Interviewer: The target is a bacterial NAD(P)H-dependent oxidoreductase: MQTLNPTGQPLSVLILFAHPYPHRSRVNRALLEGVHDLPGVTINDLYERYPNFHIDIQREQELLSRADLLVMQYPIYWYNNPALLQQWKEKVLTLGFAYGSGGHVLRGKRLLCAISTGQAAQSYRPEGANRYAIEQTLRPMEQMARHCGMDYLKPFVLHGAPRLSEGEIQAGAGAYRLHLQRLLEEMAHG

The starting binder is: DDEDDEIFIELISKLSLDQIRRIIIFLIRQIEAVIEDNGGGSSDELEDLIEELILYIAIYNEKANQ

All structures and binding effects here are predictions, not measurements.

In round one, does p.Asp44Ser reduce the binder's affinity? Its Asp44 only grazes target Glu135.

Designer: No, predicted affinity seems steady. Ser44 makes no lasting contact, and there was probably little to lose. The starting design remains the template, our best so far.

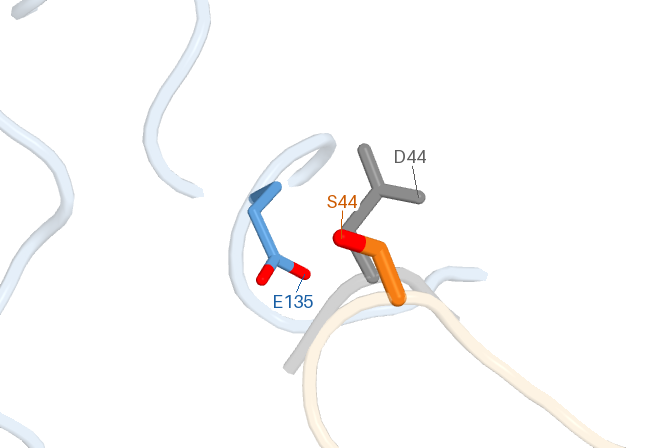
Binder edit p.Asp44Ser near target Glu135, with the old side chain gray, the new one orange and target residues blue. Throughout, dashed lines are the polar contacts of just the one model drawn; the text follows the consensus of the predictions, so the two can differ.

Interviewer: How is binding affected by p.Phe26Gln? Phe26, in the binder's second helix, rests on target Leu158, Ala171, Gly172 and Ala175.

Designer: Very negatively, in the prediction. No reliable bound arrangement emerges. Those small and nonpolar residues seem to need a broad hydrophobic cover, which polar glutamine cannot supply.

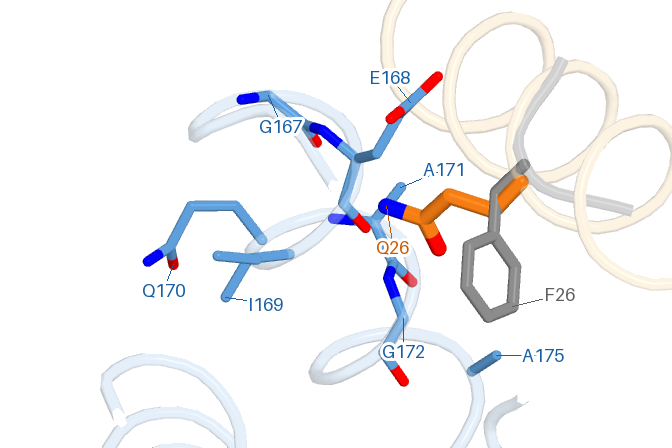
Edit p.Phe26Gln, overlaid on the template's pose, near target Glu168, Ala171, Gly172 and Ala175.

Interviewer: Is p.Phe8Leu with p.Glu45Arg and p.Tyr56Trp better, worse or a tie? Phe8 meets target Arg182, and Tyr56 meets Leu178. Glu45 lies against target Ile134, Val157 and His159, hydrogen-bonding to His159 and, through backbone, to the like-charged Glu135.

Designer: Much worse, as modelled, with no dependable placement. Arginine might seem to suit Glu135 but could sacrifice the His159 bond. No single edit can be blamed.

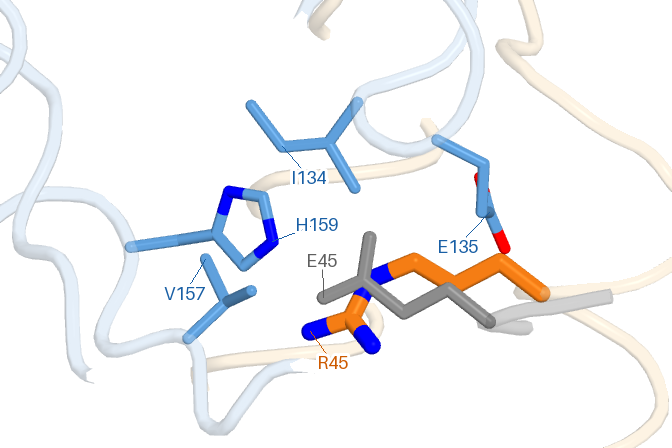
Edit p.Glu45Arg, overlaid on the template's pose, near target Ile134, Glu135, Val157 and His159.

Interviewer: Where does p.Leu15Met with p.Asp37Ser and p.Asp48Leu land relative to the template? Leu15 touches target Leu178, Asp37 bonds backbone to backbone with Asn130, and Asp48 forms a salt bridge with Lys154.

Designer: Far below it, with the predicted docking uncertain. Leucine cannot keep that salt bridge, which is one possible cause.

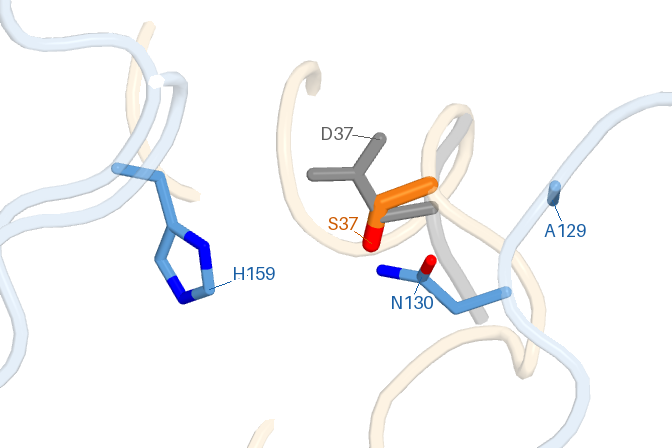
Edit p.Asp37Ser, overlaid on the template's pose, near target Ala129, Asn130 and His159.

Interviewer: What would you expect from p.Ile7Ala, p.Arg29Tyr and p.Ser42Arg? Ile7 leans on target Glu185, Arg29 pairs with Glu168, and Ser42 brushes Ala133.

Designer: Expect much weaker binding, with no trustworthy complex. Shrinking Ile7 and removing Arg29's charge could both contribute.

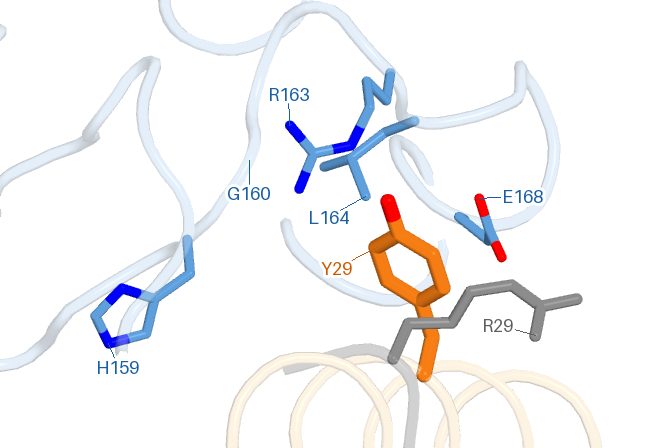
Edit p.Arg29Tyr near target Arg163, Leu164 and Glu168.

Interviewer: Do p.Leu15Ala, p.Asn38Val and p.Asp44Glu reduce affinity? Leu15 contacts target Leu178, Asn38 skims Ala129, Asn130 and Ala133, and Asp44 grazes Glu135.

Designer: Yes, predicted affinity falls sharply, and the binder finds no clear seat. Alanine may leave Leu178 less covered, though the edits aren't separable.

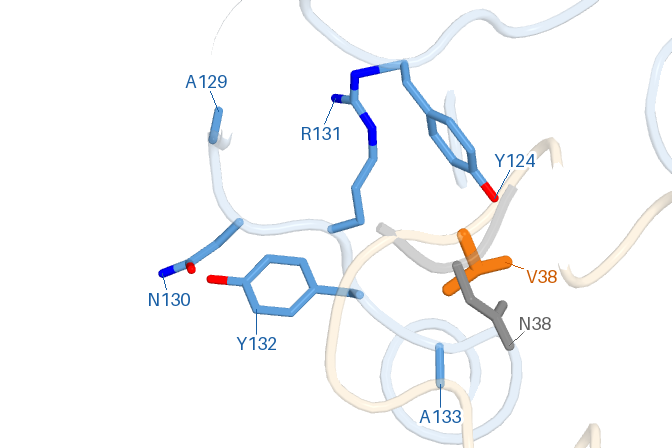
Edit p.Asn38Val near target Ala129, Asn130 and Ala133.

Interviewer: How is binding affected by p.Ala33Phe? Ala33, in the second helix, touches target His159.

Designer: Very positively, in the prediction. Phe33 keeps His159 and reaches target Gly160, Arg163 and Leu164. Its ring probably fills a loop surface that alanine left uncovered. This becomes the template.

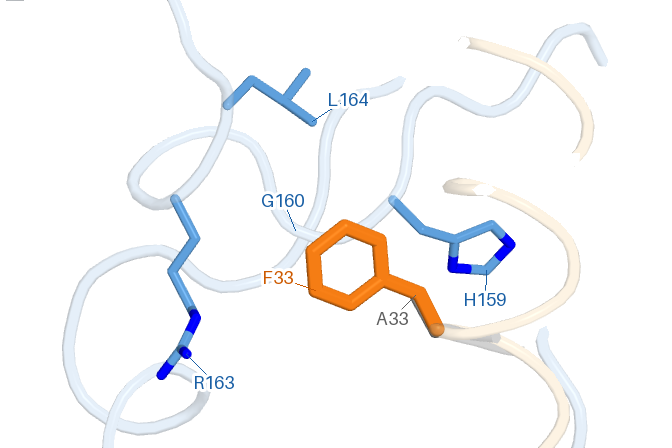
Edit p.Ala33Phe with target His159, Gly160, Arg163 and Leu164.

Interviewer: Better, worse or a tie for p.Asp4Arg, p.Val34Gln and p.Ser42His? Asp4 sits against like-charged target Glu186, Val34 touches His159, and Ser42 now hydrogen-bonds to Glu135.

Designer: A predicted tie, so the template stays. Arg4 and Gln34 keep the same partners, without a new salt bridge. His42 loses its bond, while binder Asp44 gains a backbone bond to Glu135 and Glu45 gains contact with Ile134 and Val157. These changes may cancel.

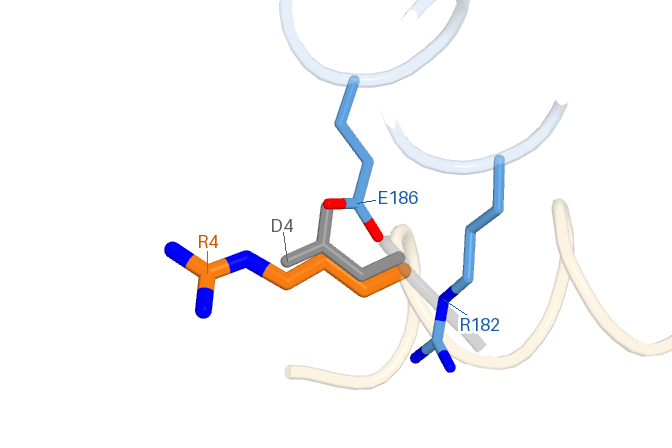
Edit p.Asp4Arg near target Arg182 and Glu186.

Interviewer: Where does p.Asp4Asn with p.Phe26Leu and p.Phe33Thr land? Asp4 adjoins target Glu186, Phe26 covers Leu158, Ala171 and Gly172, and Phe33 spans His159, Gly160, Arg163 and Leu164.

Designer: Far below the template, as computed. Asn4 still meets Glu186, but Leu26 loses Gly172 and Thr33 retains only His159. The binder shifts, and its Asp5 loses a salt bridge to target Arg182. Removing both rings is the likely cause.

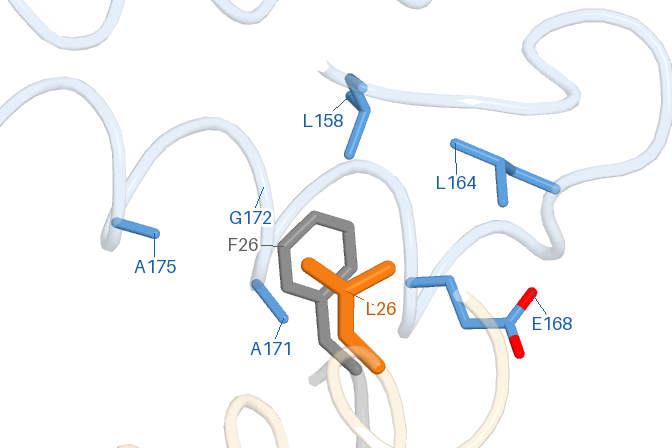
Edit p.Phe26Leu near target Leu158, Ala171 and Gly172.

Interviewer: What would you expect from p.Asp4Ser, p.Glu10Arg and p.Ser43Thr? Asp4 faces target Glu186, while Glu10 and Ser43 have no stable partners.

Designer: Expect stronger binding, probably. Ser4 hydrogen-bonds to target Arg182 and Glu186, Arg10 forms a salt bridge with Glu185, and Thr43 stays free. Binder Glu3 also reaches His189, and Asp37 regains its backbone bond to Asn130. A less acidic first helix plausibly suits these target glutamates, though no edit is isolated. All three enter the template.

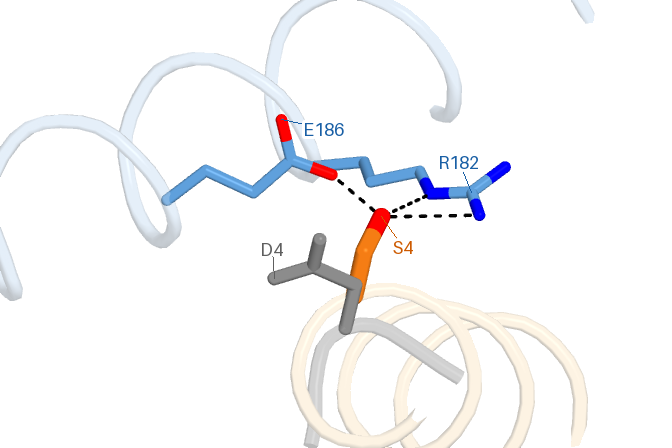
Edit p.Asp4Ser with target Arg182 and Glu186.

Interviewer: Do p.Phe26Glu, p.Val34Ile and p.Asp37Asn reduce affinity? Phe26 covers target Leu158, Ala171 and Gly172, and Val34 touches His159. Asp37 has a salt bridge to Arg125 and its backbone bond to Asn130.

Designer: Yes, predicted affinity drops steeply, leaving no convincing complex. I suspect the charge placed on Phe26's nonpolar patch, since glutamine alone was already damaging there.

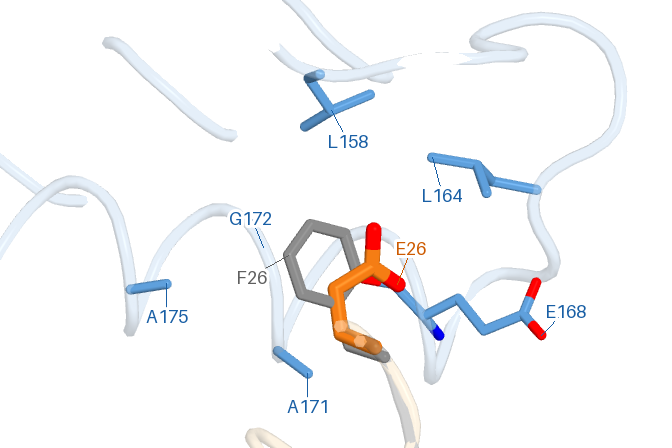
Edit p.Phe26Glu, overlaid on the template's pose, near target Leu158, Ala171 and Gly172.

Interviewer: How is binding affected by p.Asp37Glu, p.Gly41Lys and p.Ile59Val? Asp37 holds target Arg125 and Asn130, while the others make no lasting contact.

Designer: Positively, in the prediction. Glu37 trades those partners for contact and a hydrogen bond with His159, perhaps through its longer reach. Lys41 and Val59 stay unengaged. Binder Phe8 and Ile12 gain Leu178 and Ile23 gains Ala175, while Glu3 leaves His189. The credit can't be divided, and all three edits join the template.

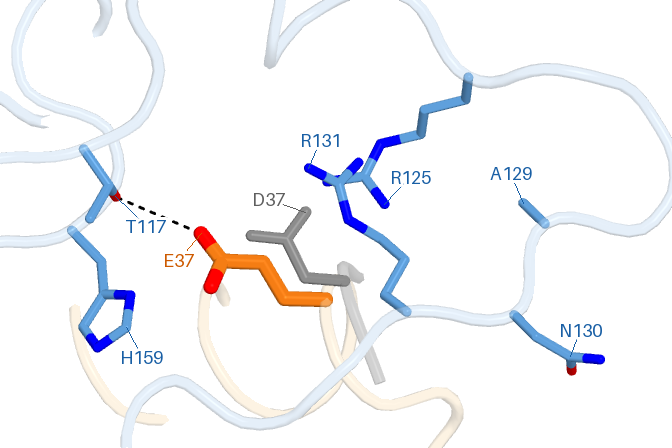
Edit p.Asp37Glu with target Arg125, Asn130 and His159.

Interviewer: Better, worse or a tie for p.Phe8Tyr, p.Ile12Val and p.Arg22Gln? Phe8 lies on target Leu178 and Arg182, Ile12 on Leu178, and Arg22 just reaches Ala171.

Designer: A modelled tie, so none is kept. Tyr8 preserves both contacts, and Gln22 still skims Ala171. Val12 nearly loses Leu178 and binder Tyr56 leaves it, suggesting some slack in that packing.

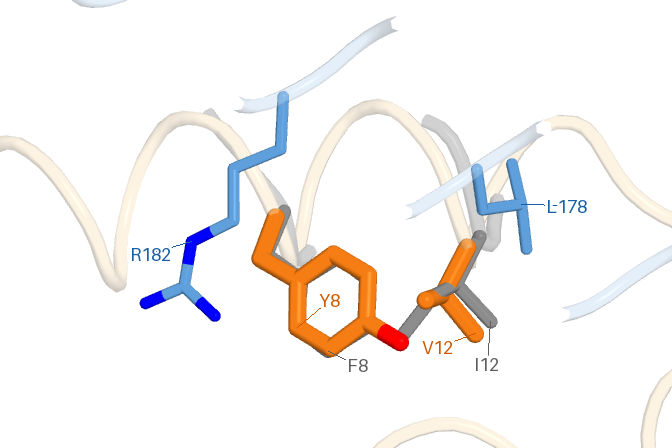
Edits p.Phe8Tyr and p.Ile12Val with target Leu178 and Arg182.

Interviewer: Where does p.Phe8Leu alone land, given Phe8's contacts with target Leu178 and Arg182?

Designer: On par in the prediction, and the template stays. Leu8 keeps only Arg182, so the ring seems dispensable. That points to the other edits in round three, although the template differed then.

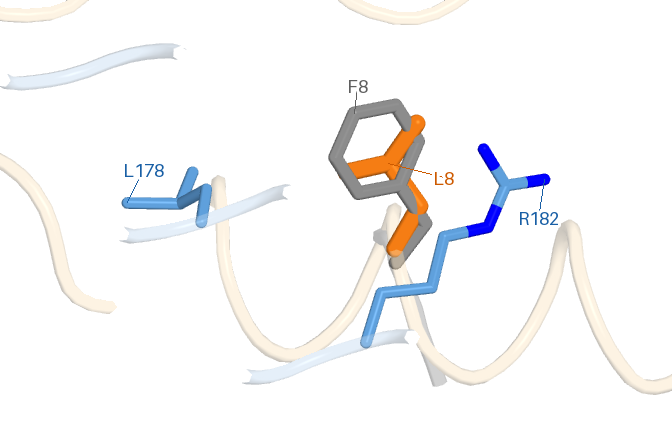
Edit p.Phe8Leu with target Leu178 and Arg182.

Interviewer: What would you expect from p.Asp5Ser, p.Ile23Asn and p.Gln30Leu? Asp5 pairs with target Arg182, and Ile23 rests on Ala171 and Ala175. Gln30 touches Leu158 and His159, hydrogen-bonding to the latter's backbone.

Designer: Expect much weaker binding, with no credible docking. The set removes a charge pair, a nonpolar contact and a hydrogen bond, and any could matter.

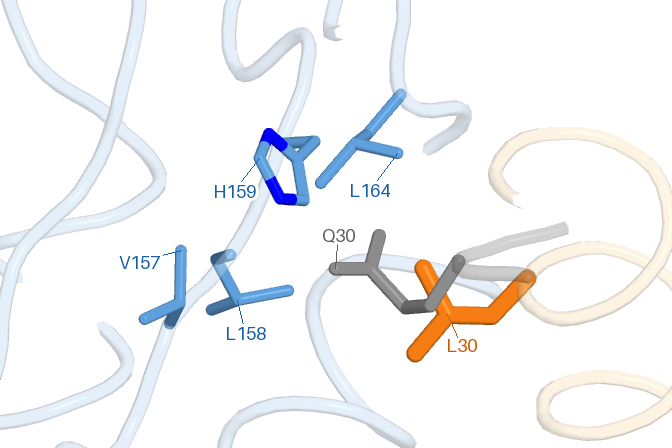
Edit p.Gln30Leu, overlaid on the template's pose, near target Val157, Leu158 and His159.

Interviewer: Which design is best overall?

Designer: The round-twelve template, predicted to bind far better than the start. It carries p.Asp4Ser, p.Glu10Arg, p.Ala33Phe, p.Asp37Glu, p.Gly41Lys, p.Ser43Thr and p.Ile59Val: DDESDEIFIRLISKLSLDQIRRIIIFLIRQIEFVIEENGGKSTDELEDLIEELILYIAVYNEKANQ

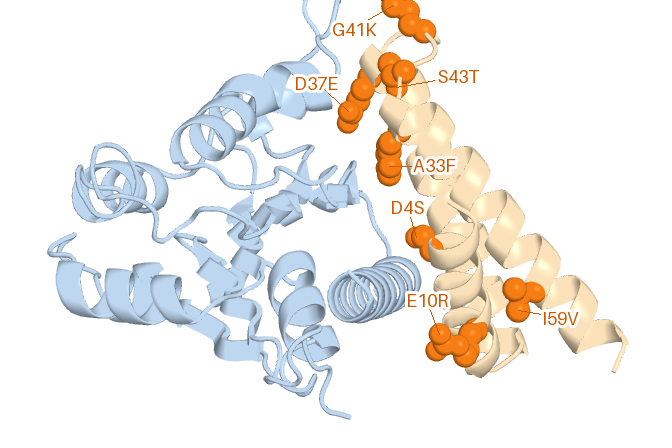
The final complex, with the target pale blue, the binder pale orange and side chains that differ from the start as orange spheres.

Interviewer: What does this target want from a binder?

Designer: Most clearly, the predictions favor aromatic rings at binder positions 26 and 33, covering the target's patch around Leu158 and Gly172 and its loop from His159 to Leu164. Less directly, they favor nonpolar residues at 11, 15 and 23 along target Ala175 and Leu178, and hydrogen bonds to His159 from binder Gln30, Glu37 and Glu45.

Around that core they favor matched polar partners: binder Ser4 with target Arg182 and Glu186, Asp5 with Arg182, Arg10 with Glu185, Arg29 with Glu168, and Asp48 with Lys154. Binder position 8 tolerates leucine or tyrosine. The predictions argue against polar residues at 26, small ones at 33, and stripping several established contacts at once.